Interviewer: What is the target, and where does the binder sit?

Designer: It is an AbrB family transcriptional regulator from the Terrabacteria group. A helical minibinder of 92 residues lies against its C-terminal helix and the neighboring strands and loops. All structures and binding outcomes here are computed, with no measurements behind them.

Interviewer: The target sequence is: MKATGIVRRIDDLGRVVIPKEMRRTLGVANGDPIEFFVEGDRIILRKYNPGCVMCGSVTDVKELRGKSICASCVSEIVESVGARV

The starting binder, our first parent sequence, is: SDYAKLRRVVKITMKPYFKRLLRKKGGDSEAEVDRIADELLDDLMPELISMLIARHGGKISIAELLRKVRALAKEMRANGELSAADMAAVNQ

Computed backbone of the complex, before any changes:
Amino acid sequence: MKATGIVRRIDDLGRVVIPKEMRRTLGVANGDPIEFFVEGDRIILRKYNPGCVMCGSVTDVKELRGKSICASCVSEIVESVGARV
Amino acid sequence: SDYAKLRRVVKITMKPYFKRLLRKKGGDSEAEVDRIADELLDDLMPELISMLIARHGGKISIAELLRKVRALAKEMRANGELSAADMAAVNQ
């Protein structure tokens, strides 16, 4: 964990600005989904990366039109025809 | 355009398996399963065809692969895996 020295105030609607440098470091663009976690007295933010729509895996996934599919599932689909031709 | 026909027939033959995998996960309606399968197969089709060609050592022609996939579709139709409408599209 690395201290940034950056302090921001939460406003009346519960909004807080994520500093530009943090957004750049995390690869987060405007409109990207953010996942919230609570750990003790901390709120942790992470770029939200949904898993494979077929199996739920978060490894080796490819994003297509906002959905993810993993390489293992792509191979299974190819096998469904390839094994039989 | 044998390639265009191949894309259509490969999609038709892969879609039932794709939908079965999606249903196994659960949580989606049949209409959503159908839509997701169509969208992902359309987006993946160039890669899927390339993988099928590679599986044959890269030596199979588009026309020959089309004949093989059409033969598979006939088998799938006989097994009840494809609708009559699906089979009509295969034969176009």
């Amino acid at each position: 964990m690395k201290a940034t020295g950056i302090v921001r105030r939460i406003d009346d609607l519960g909004r807080v600005v994520i500093p530009k440098e943090m957004r750049r470091t995390l690869g987060v663009a405007n409109g990207d989904p953010i996942e919230f976690f609570v750990e003790g007295d901390r709120i942790i933010l992470r770029k939200y990366n949904p898993g494979c729509v077929m199996c739920g895996s978060v490894t080796d996934v490819k994003e297509l039109r906002g959905k993810s599919i993993c390489a293992s599932c792509v191979s299974e689909i190819v096998e469904s025809v390839g094994a039989r031709v | 355009s044998d390639y265009a026909k191949l894309r259509r027939v490969v999609k038709i033959t892969m879609k039932p398996y794709f939908k079965r995998l999606l249903r196994k996960k659960g949580g989606d309606s049949e209409a959503e399963v159908d839509r997701i399968a169509d969208e992902l197969l359309d987006d993946l089709m160039p890669e899927l065809i390339s993988m099928l060609i590679a599986r044959h050592g890269g030596k199979i022609s588009i026309a020959e692969l089309l004949r093989k996939v059409r033969a598979l579709a006939k088998e799938m139709r006989a097994n009840g895996e494809l609708s009559a409408a699906d089979m009509a599209a295969v034969n176009q």

What happens when binder Thr13 goes to Tyr and His56 to Trp?

Designer: Thr13, in helix 1, grazes target Val81, while His56, in helix 2, rests on target Val85. Predicted binding is reduced, and the variant has no reliable placement. Either larger ring might crowd the target, but their effects can't be separated.

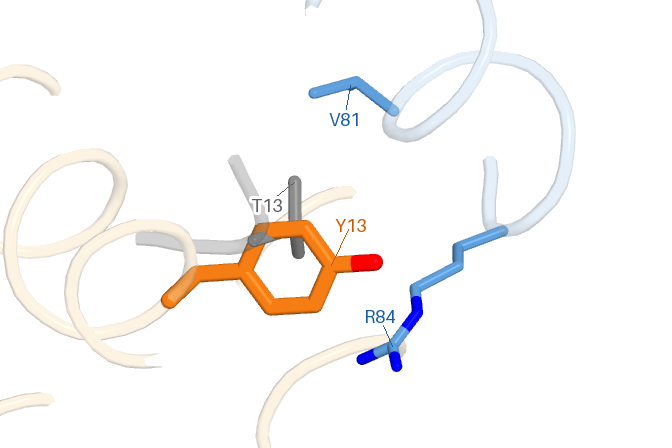
Thr13 to Tyr near target Val81 and Arg84, with the old side chain gray, the new one orange and target residues blue. Each close-up shows one of several predicted models, with close polar atoms joined by dashes; the text goes by what most predictions agree on, which may be fewer bonds.

Interviewer: What about Lys25 to Leu?

Designer: Lys25, in helix 1, lies against target Val53 and hydrogen bonds to its backbone. The modelled interface deteriorates, leaving the pose uncertain. A leucine side chain cannot make that bond, which may be the cost.

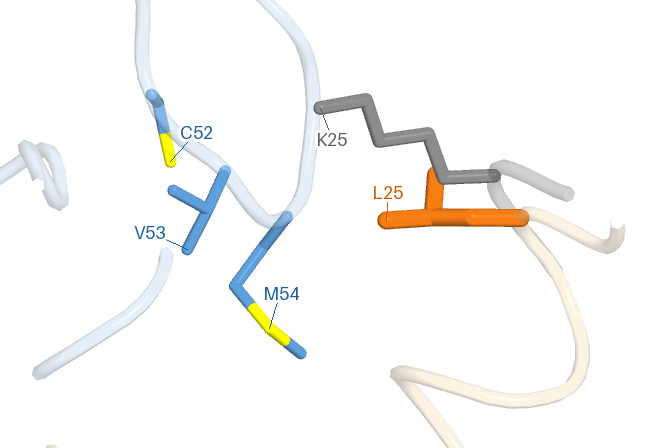
Lys25 to Leu beside target Cys52, Val53 and Met54.

Interviewer: And Asp28 to Phe?

Designer: Asp28 sits in a loop, with no lasting target contact. Predicted binding is improved, and this becomes the parent sequence. Phe28 packs against target Val53 in place of Lys25, and binder Glu39 reaches target Arg65. The ring probably helps by covering the nonpolar valine.

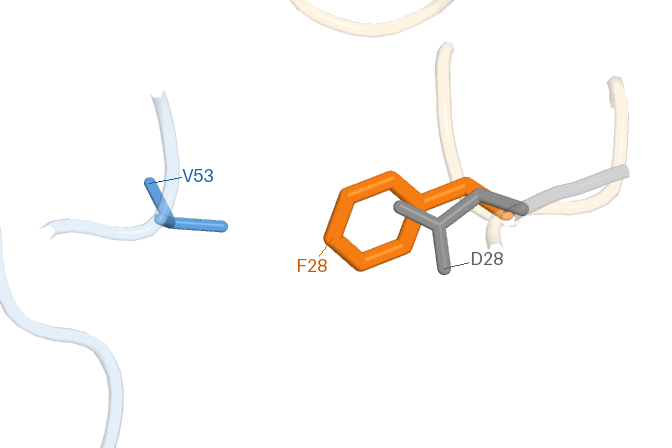
Asp28 to Phe with target Val53.

Interviewer: How does Leu72 to Phe fare?

Designer: Leu72, in helix 3, nestles among target Val81, Arg84 and Val85. The mutation is computed to be strongly unfavorable. No dependable pose emerges; perhaps a broad, rigid ring fits the end of the target helix poorly.

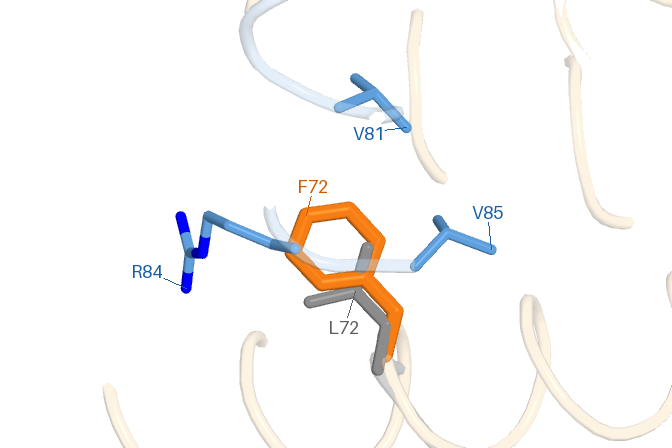
Leu72 to Phe among target Val81, Arg84 and Val85.

Interviewer: What does Phe18 to His do?

Designer: Phe18, in helix 1, contacts target Met54 and Ile77. Predicted binding is greatly reduced, with no clear docking arrangement. Histidine's polar ring is probably a poor partner for these hydrophobic side chains.

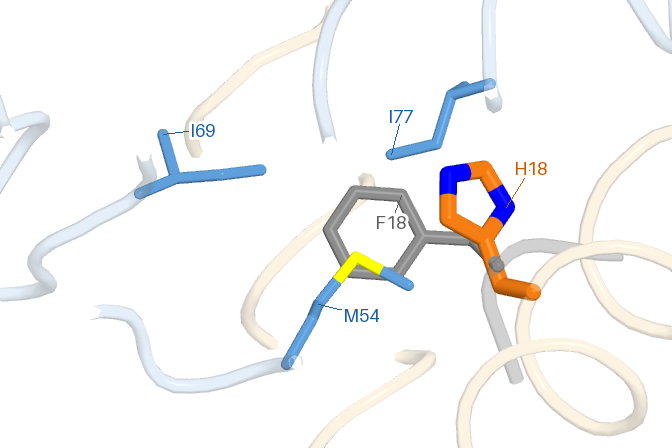
Phe18 to His near target Met54, Ile69 and Ile77.

Interviewer: And next door, Tyr17 to His?

Designer: Tyr17 lies along target Glu76, Ile77 and Ser80. The modelled interface improves, so the mutation is kept. His17 hydrogen bonds to Glu76 and still touches Ser80, while binder Leu21 also meets Glu76. A compact hydrogen bond donor seems to suit this polar side of the target helix.

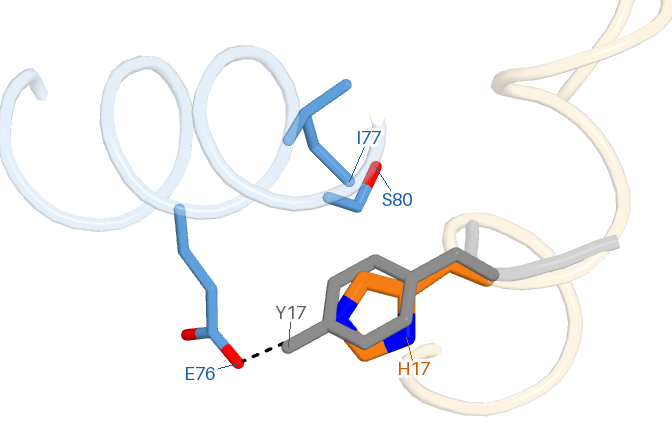
Tyr17 to His alongside target Glu76, Ile77 and Ser80.

Interviewer: What comes of Glu47 to Trp?

Designer: Glu47, in helix 2, forms a salt bridge with target Lys62. Predicted binding is sharply reduced. Trp47 leans on target Lys62 and Val74, but the charge pair is gone, as are His17's hydrogen bond and Phe18's contact with target Ile69. The added packing apparently cannot make up for them.

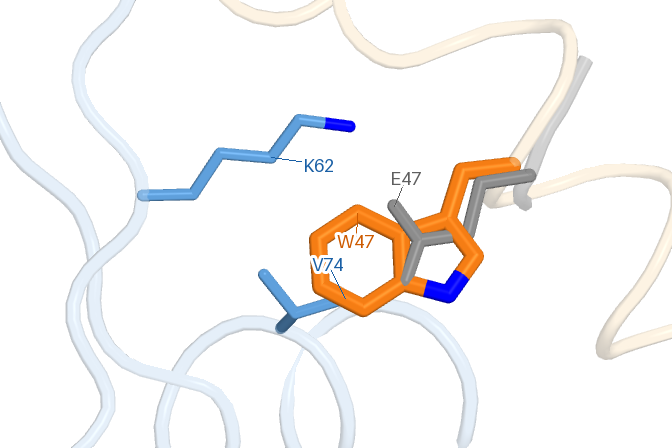
Glu47 to Trp with target Lys62 and Val74.

Interviewer: How about Leu52 to Ser?

Designer: Leu52, also in helix 2, sits against target Val78 and Val81. The modelled interface deteriorates severely, and the binder's position is unresolved. Small, polar serine probably leaves those valines poorly covered.

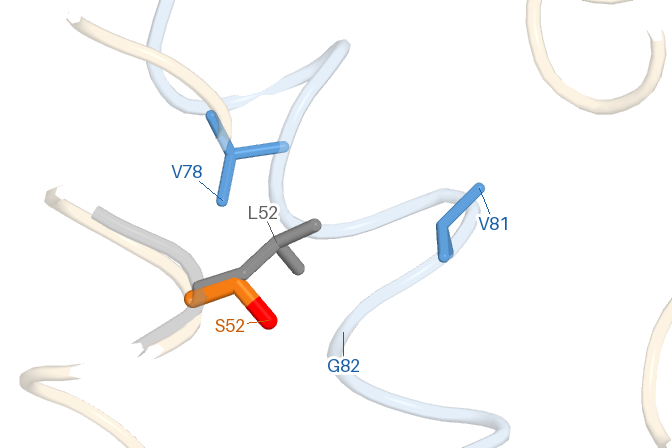
Leu52 to Ser near target Val78, Val81 and Gly82, with the variant laid onto the earlier design's pose.

Interviewer: Suppose Leu40 goes to Val and Leu72 to Gln?

Designer: Leu40, in helix 2, touches target Leu64 and Lys67; Leu72 touches target Val81, Arg84 and Val85. Together the mutations are computed to be highly unfavorable, with no trustworthy pose. Valine's shorter reach, glutamine's polarity or both could be responsible.

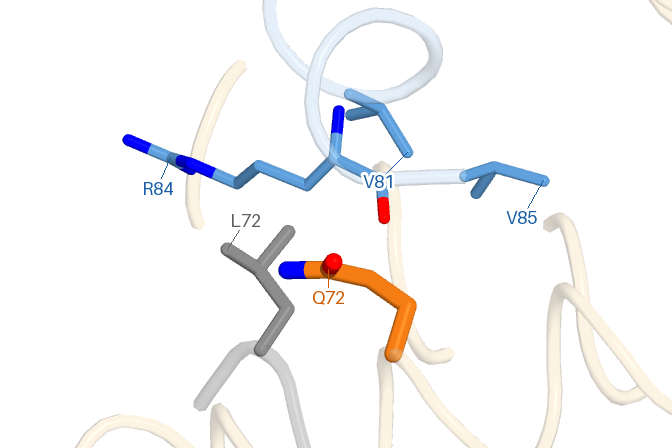
Leu72 to Gln beside target Val81, Arg84 and Val85.

Interviewer: What happens with Leu22 to Val?

Designer: Leu22, in helix 1, meets Val53 and Met54 in a target loop. Predicted binding is much reduced, and the new contacts are uncertain. Valine may fall short of the loop, and it also favors helices less than leucine does.

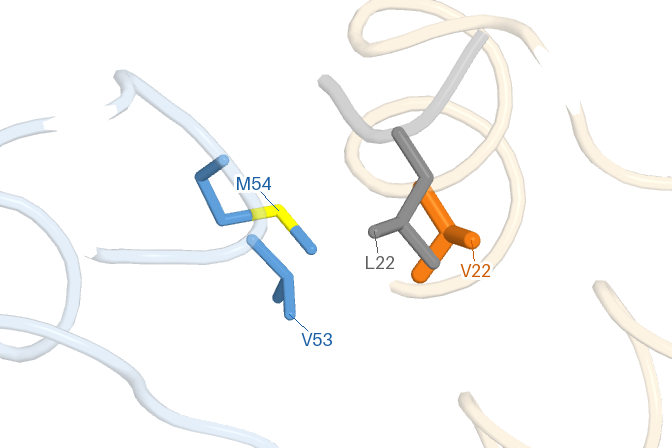
Leu22 to Val near target Val53 and Met54.

Interviewer: And Leu52 to Phe?

Designer: This replaces the leucine on target Val78 and Val81. The modelled interface deteriorates badly, with no settled arrangement. Taken with the serine variant, that suggests shape matters here as well as hydrophobicity.

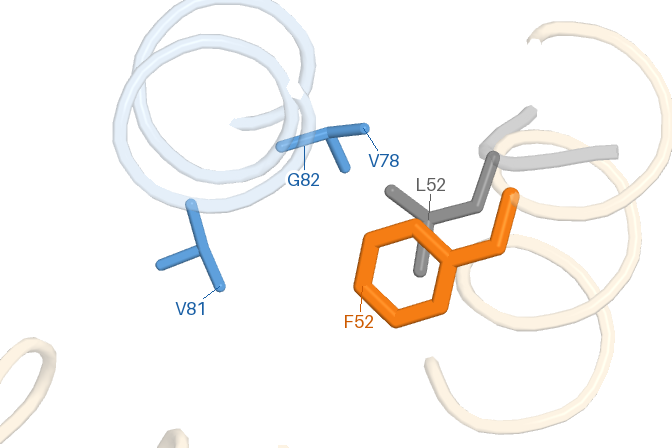
Leu52 to Phe with target Val78, Val81 and Gly82.

Interviewer: What about His17 to Asp?

Designer: His17 hydrogen bonds to target Glu76 and touches target Ser80. This mutation is computed to be very unfavorable. Asp17 contacts target Ile77 instead, Leu21 shifts from Glu76 to Ile77, and binder Phe18 and Leu52 lose target Ile69 and Val81, respectively. Repulsion between aspartate and Glu76 is a likely cause.

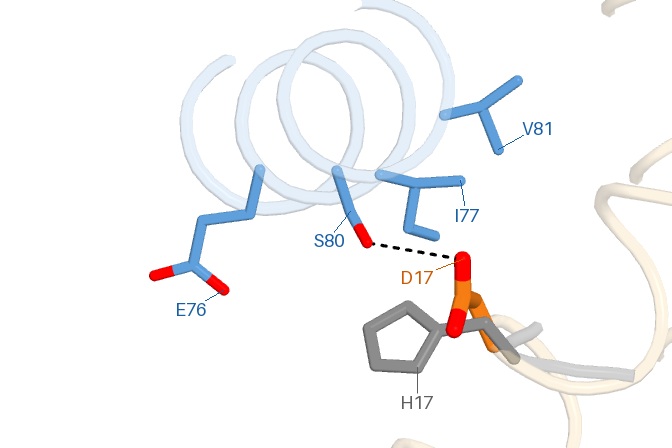
His17 to Asp near target Glu76, Ile77, Ser80 and Val81.

Interviewer: How does Leu22 to Tyr compare with the parent sequence?

Designer: There, Leu22 covers target Val53 and Met54. With tyrosine, predicted binding is reduced. Tyr22 keeps only Met54. Binder Asp43 gains bonds to target Arg65 and Lys67, but His17's hydrogen bond disappears, along with some packing by Phe18 and Ile36. Leucine seems to fit this loop better than either the smaller or the larger replacement.

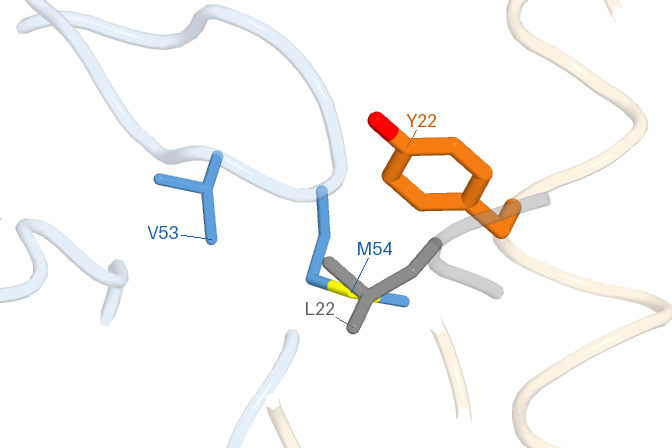
Leu22 to Tyr beside target Val53 and Met54.

Interviewer: What does Met14 to Gln do?

Designer: Met14, in helix 1, rests on target Ile77 and Val81. The modelled interface deteriorates greatly, and the binder cannot be placed reliably. Glutamine is similar in length, so the likely trouble is its polar amide facing a nonpolar surface.

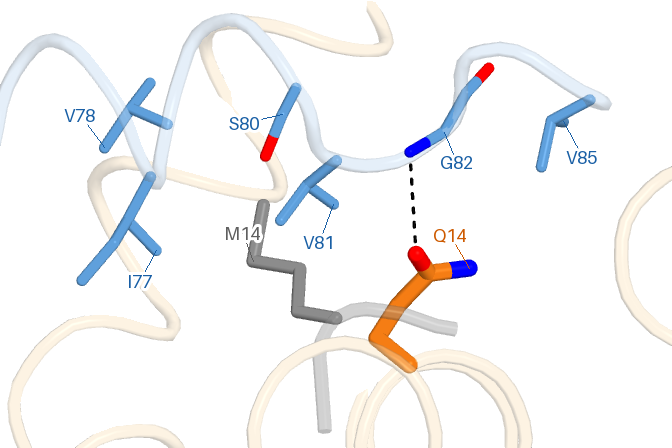
Met14 to Gln with target residues including Ile77, Val78 and Val81.

Interviewer: And Phe18 to Val together with Leu21 to Arg?

Designer: Both are in helix 1. Phe18 touches target Met54, Ile69 and Ile77, and Leu21 touches target Met54 and Glu76. Predicted binding is improved, and both mutations enter the parent sequence. Val18 keeps only Ile77, which binder Leu48 now also meets. Arg21 retains leucine's contacts while adding a salt bridge to Glu76 and a hydrogen bond to the Met54 backbone. Binder Glu39 pairs with target Arg65, though Leu22, Leu40 and Asp43 lose some packing. The polar bonds plausibly outweigh those losses, but neither mutation can be credited alone.

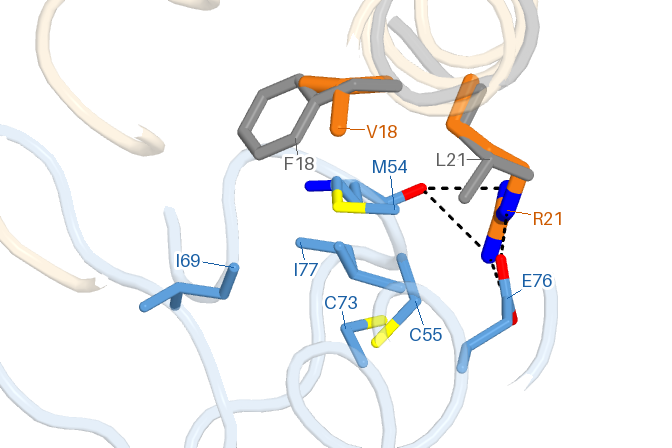
Phe18 to Val and Leu21 to Arg among target residues including Met54, Ile69, Glu76 and Ile77.

Interviewer: How about Leu52 to Ala?

Designer: Leu52 now rests on target Val78. Shortening it is computed to be strongly unfavorable. Ala52 only brushes target Val81 and Val85, Arg21 loses its bond to the target backbone, and binder Arg35 comes near the similarly charged target Lys67. Leucine's bulk may be needed to seat the binder.

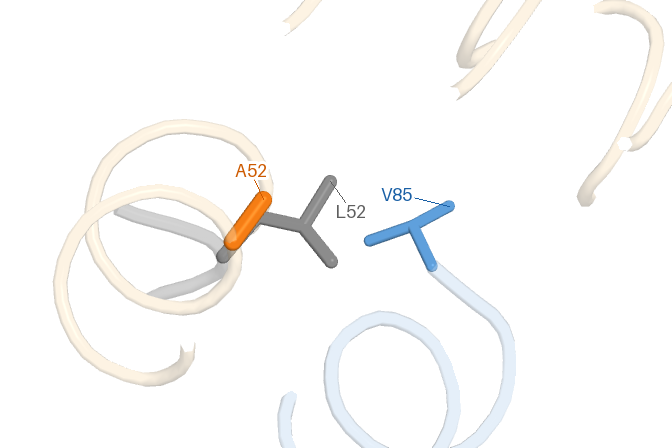
Leu52 to Ala near target Val85, with the old binder laid onto the new pose.

Interviewer: What happens with Met14 to Ala and Val90 to Ala?

Designer: Met14 contacts target Ile77 and Val81; Val90, in helix 4, has no persistent target partner. Predicted binding is essentially unchanged, and the parent sequence stays. Ala14 skims target Ile77, Ser80 and Val81, while binder Leu52 regains Val81, perhaps compensating. Methionine's bulk appears dispensable, at least in this pairing.

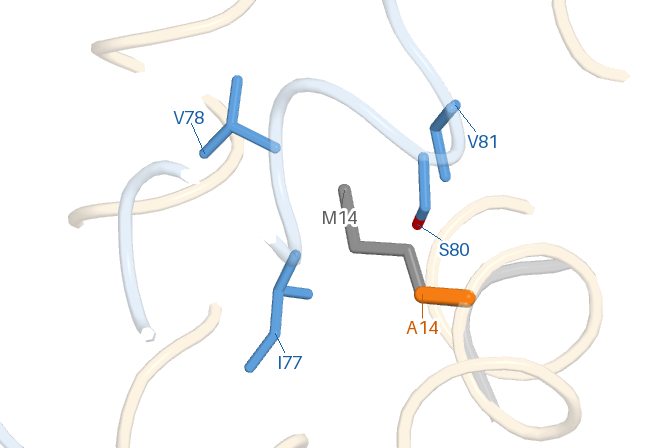
Met14 to Ala alongside target Ile77, Val78, Ser80 and Val81.

Interviewer: And Thr13 to Ala with Met14 to Gln?

Designer: Thr13 lightly touches target Val81, and Met14 lies on Ile77 and Val81 of the same target helix. Predicted binding is greatly reduced. Neither new residue stays in contact with the target, and His17 loses its hydrogen bond. This fits the result for glutamine alone, though Ala13 may contribute.

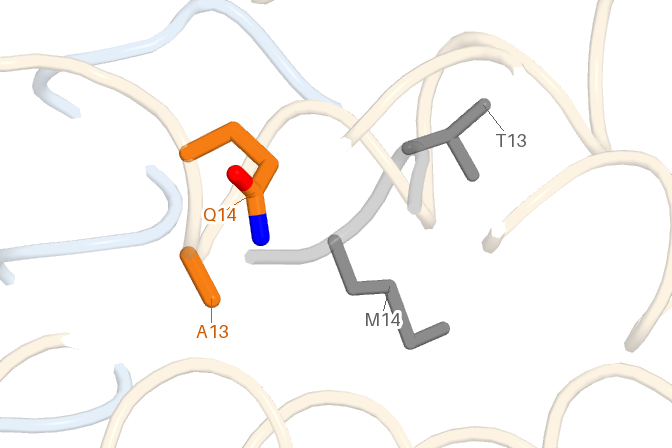
Thr13 to Ala and Met14 to Gln, with the old binder laid onto the new pose and no target residue close enough to draw.

Interviewer: Which variant comes out best overall?

Designer: The one carrying Tyr17 to His, Phe18 to Val, Leu21 to Arg and Asp28 to Phe. Its predicted binding is greatly improved over the start, and its interface is modelled with confidence.

Its sequence is: SDYAKLRRVVKITMKPHVKRRLRKKGGFSEAEVDRIADELLDDLMPELISMLIARHGGKISIAELLRKVRALAKEMRANGELSAADMAAVNQ

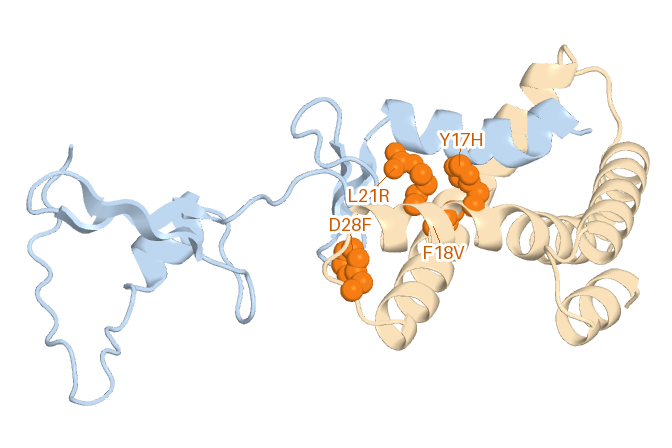
The whole final complex, with the target pale blue, the binder pale orange and side chains that differ from the start as orange spheres.

Interviewer: So what does this target want from a binder?

Designer: The predictions favor closely fitted hydrophobic side chains: Leu52 on target Val78, Leu72 on target Val81, Arg84 and Val85, and Leu22 and Phe28 on target Val53. Binder positions 14 and 18, facing target Ile77, seem to need nonpolar character more than size, although the smaller residues appear only in paired mutations.

Around that core, they favor polar partners: His17 and Arg21 for target Glu76, Glu47 for target Lys62, and Lys25 beside the target loop. The model also pairs binder Glu39 and Asp43 with target Arg65, binder Arg55 with target Glu79, and binder Glu75 and Glu81 with target Arg84, though no variant changes those positions.

In the binder, the predictions argue against polar residues at 14 and 18, a negative charge at 17, hydrophobic replacements for Lys25 or Glu47, shorter side chains at 22 or 52, and aromatic rings in place of the leucines at 22, 52 and 72.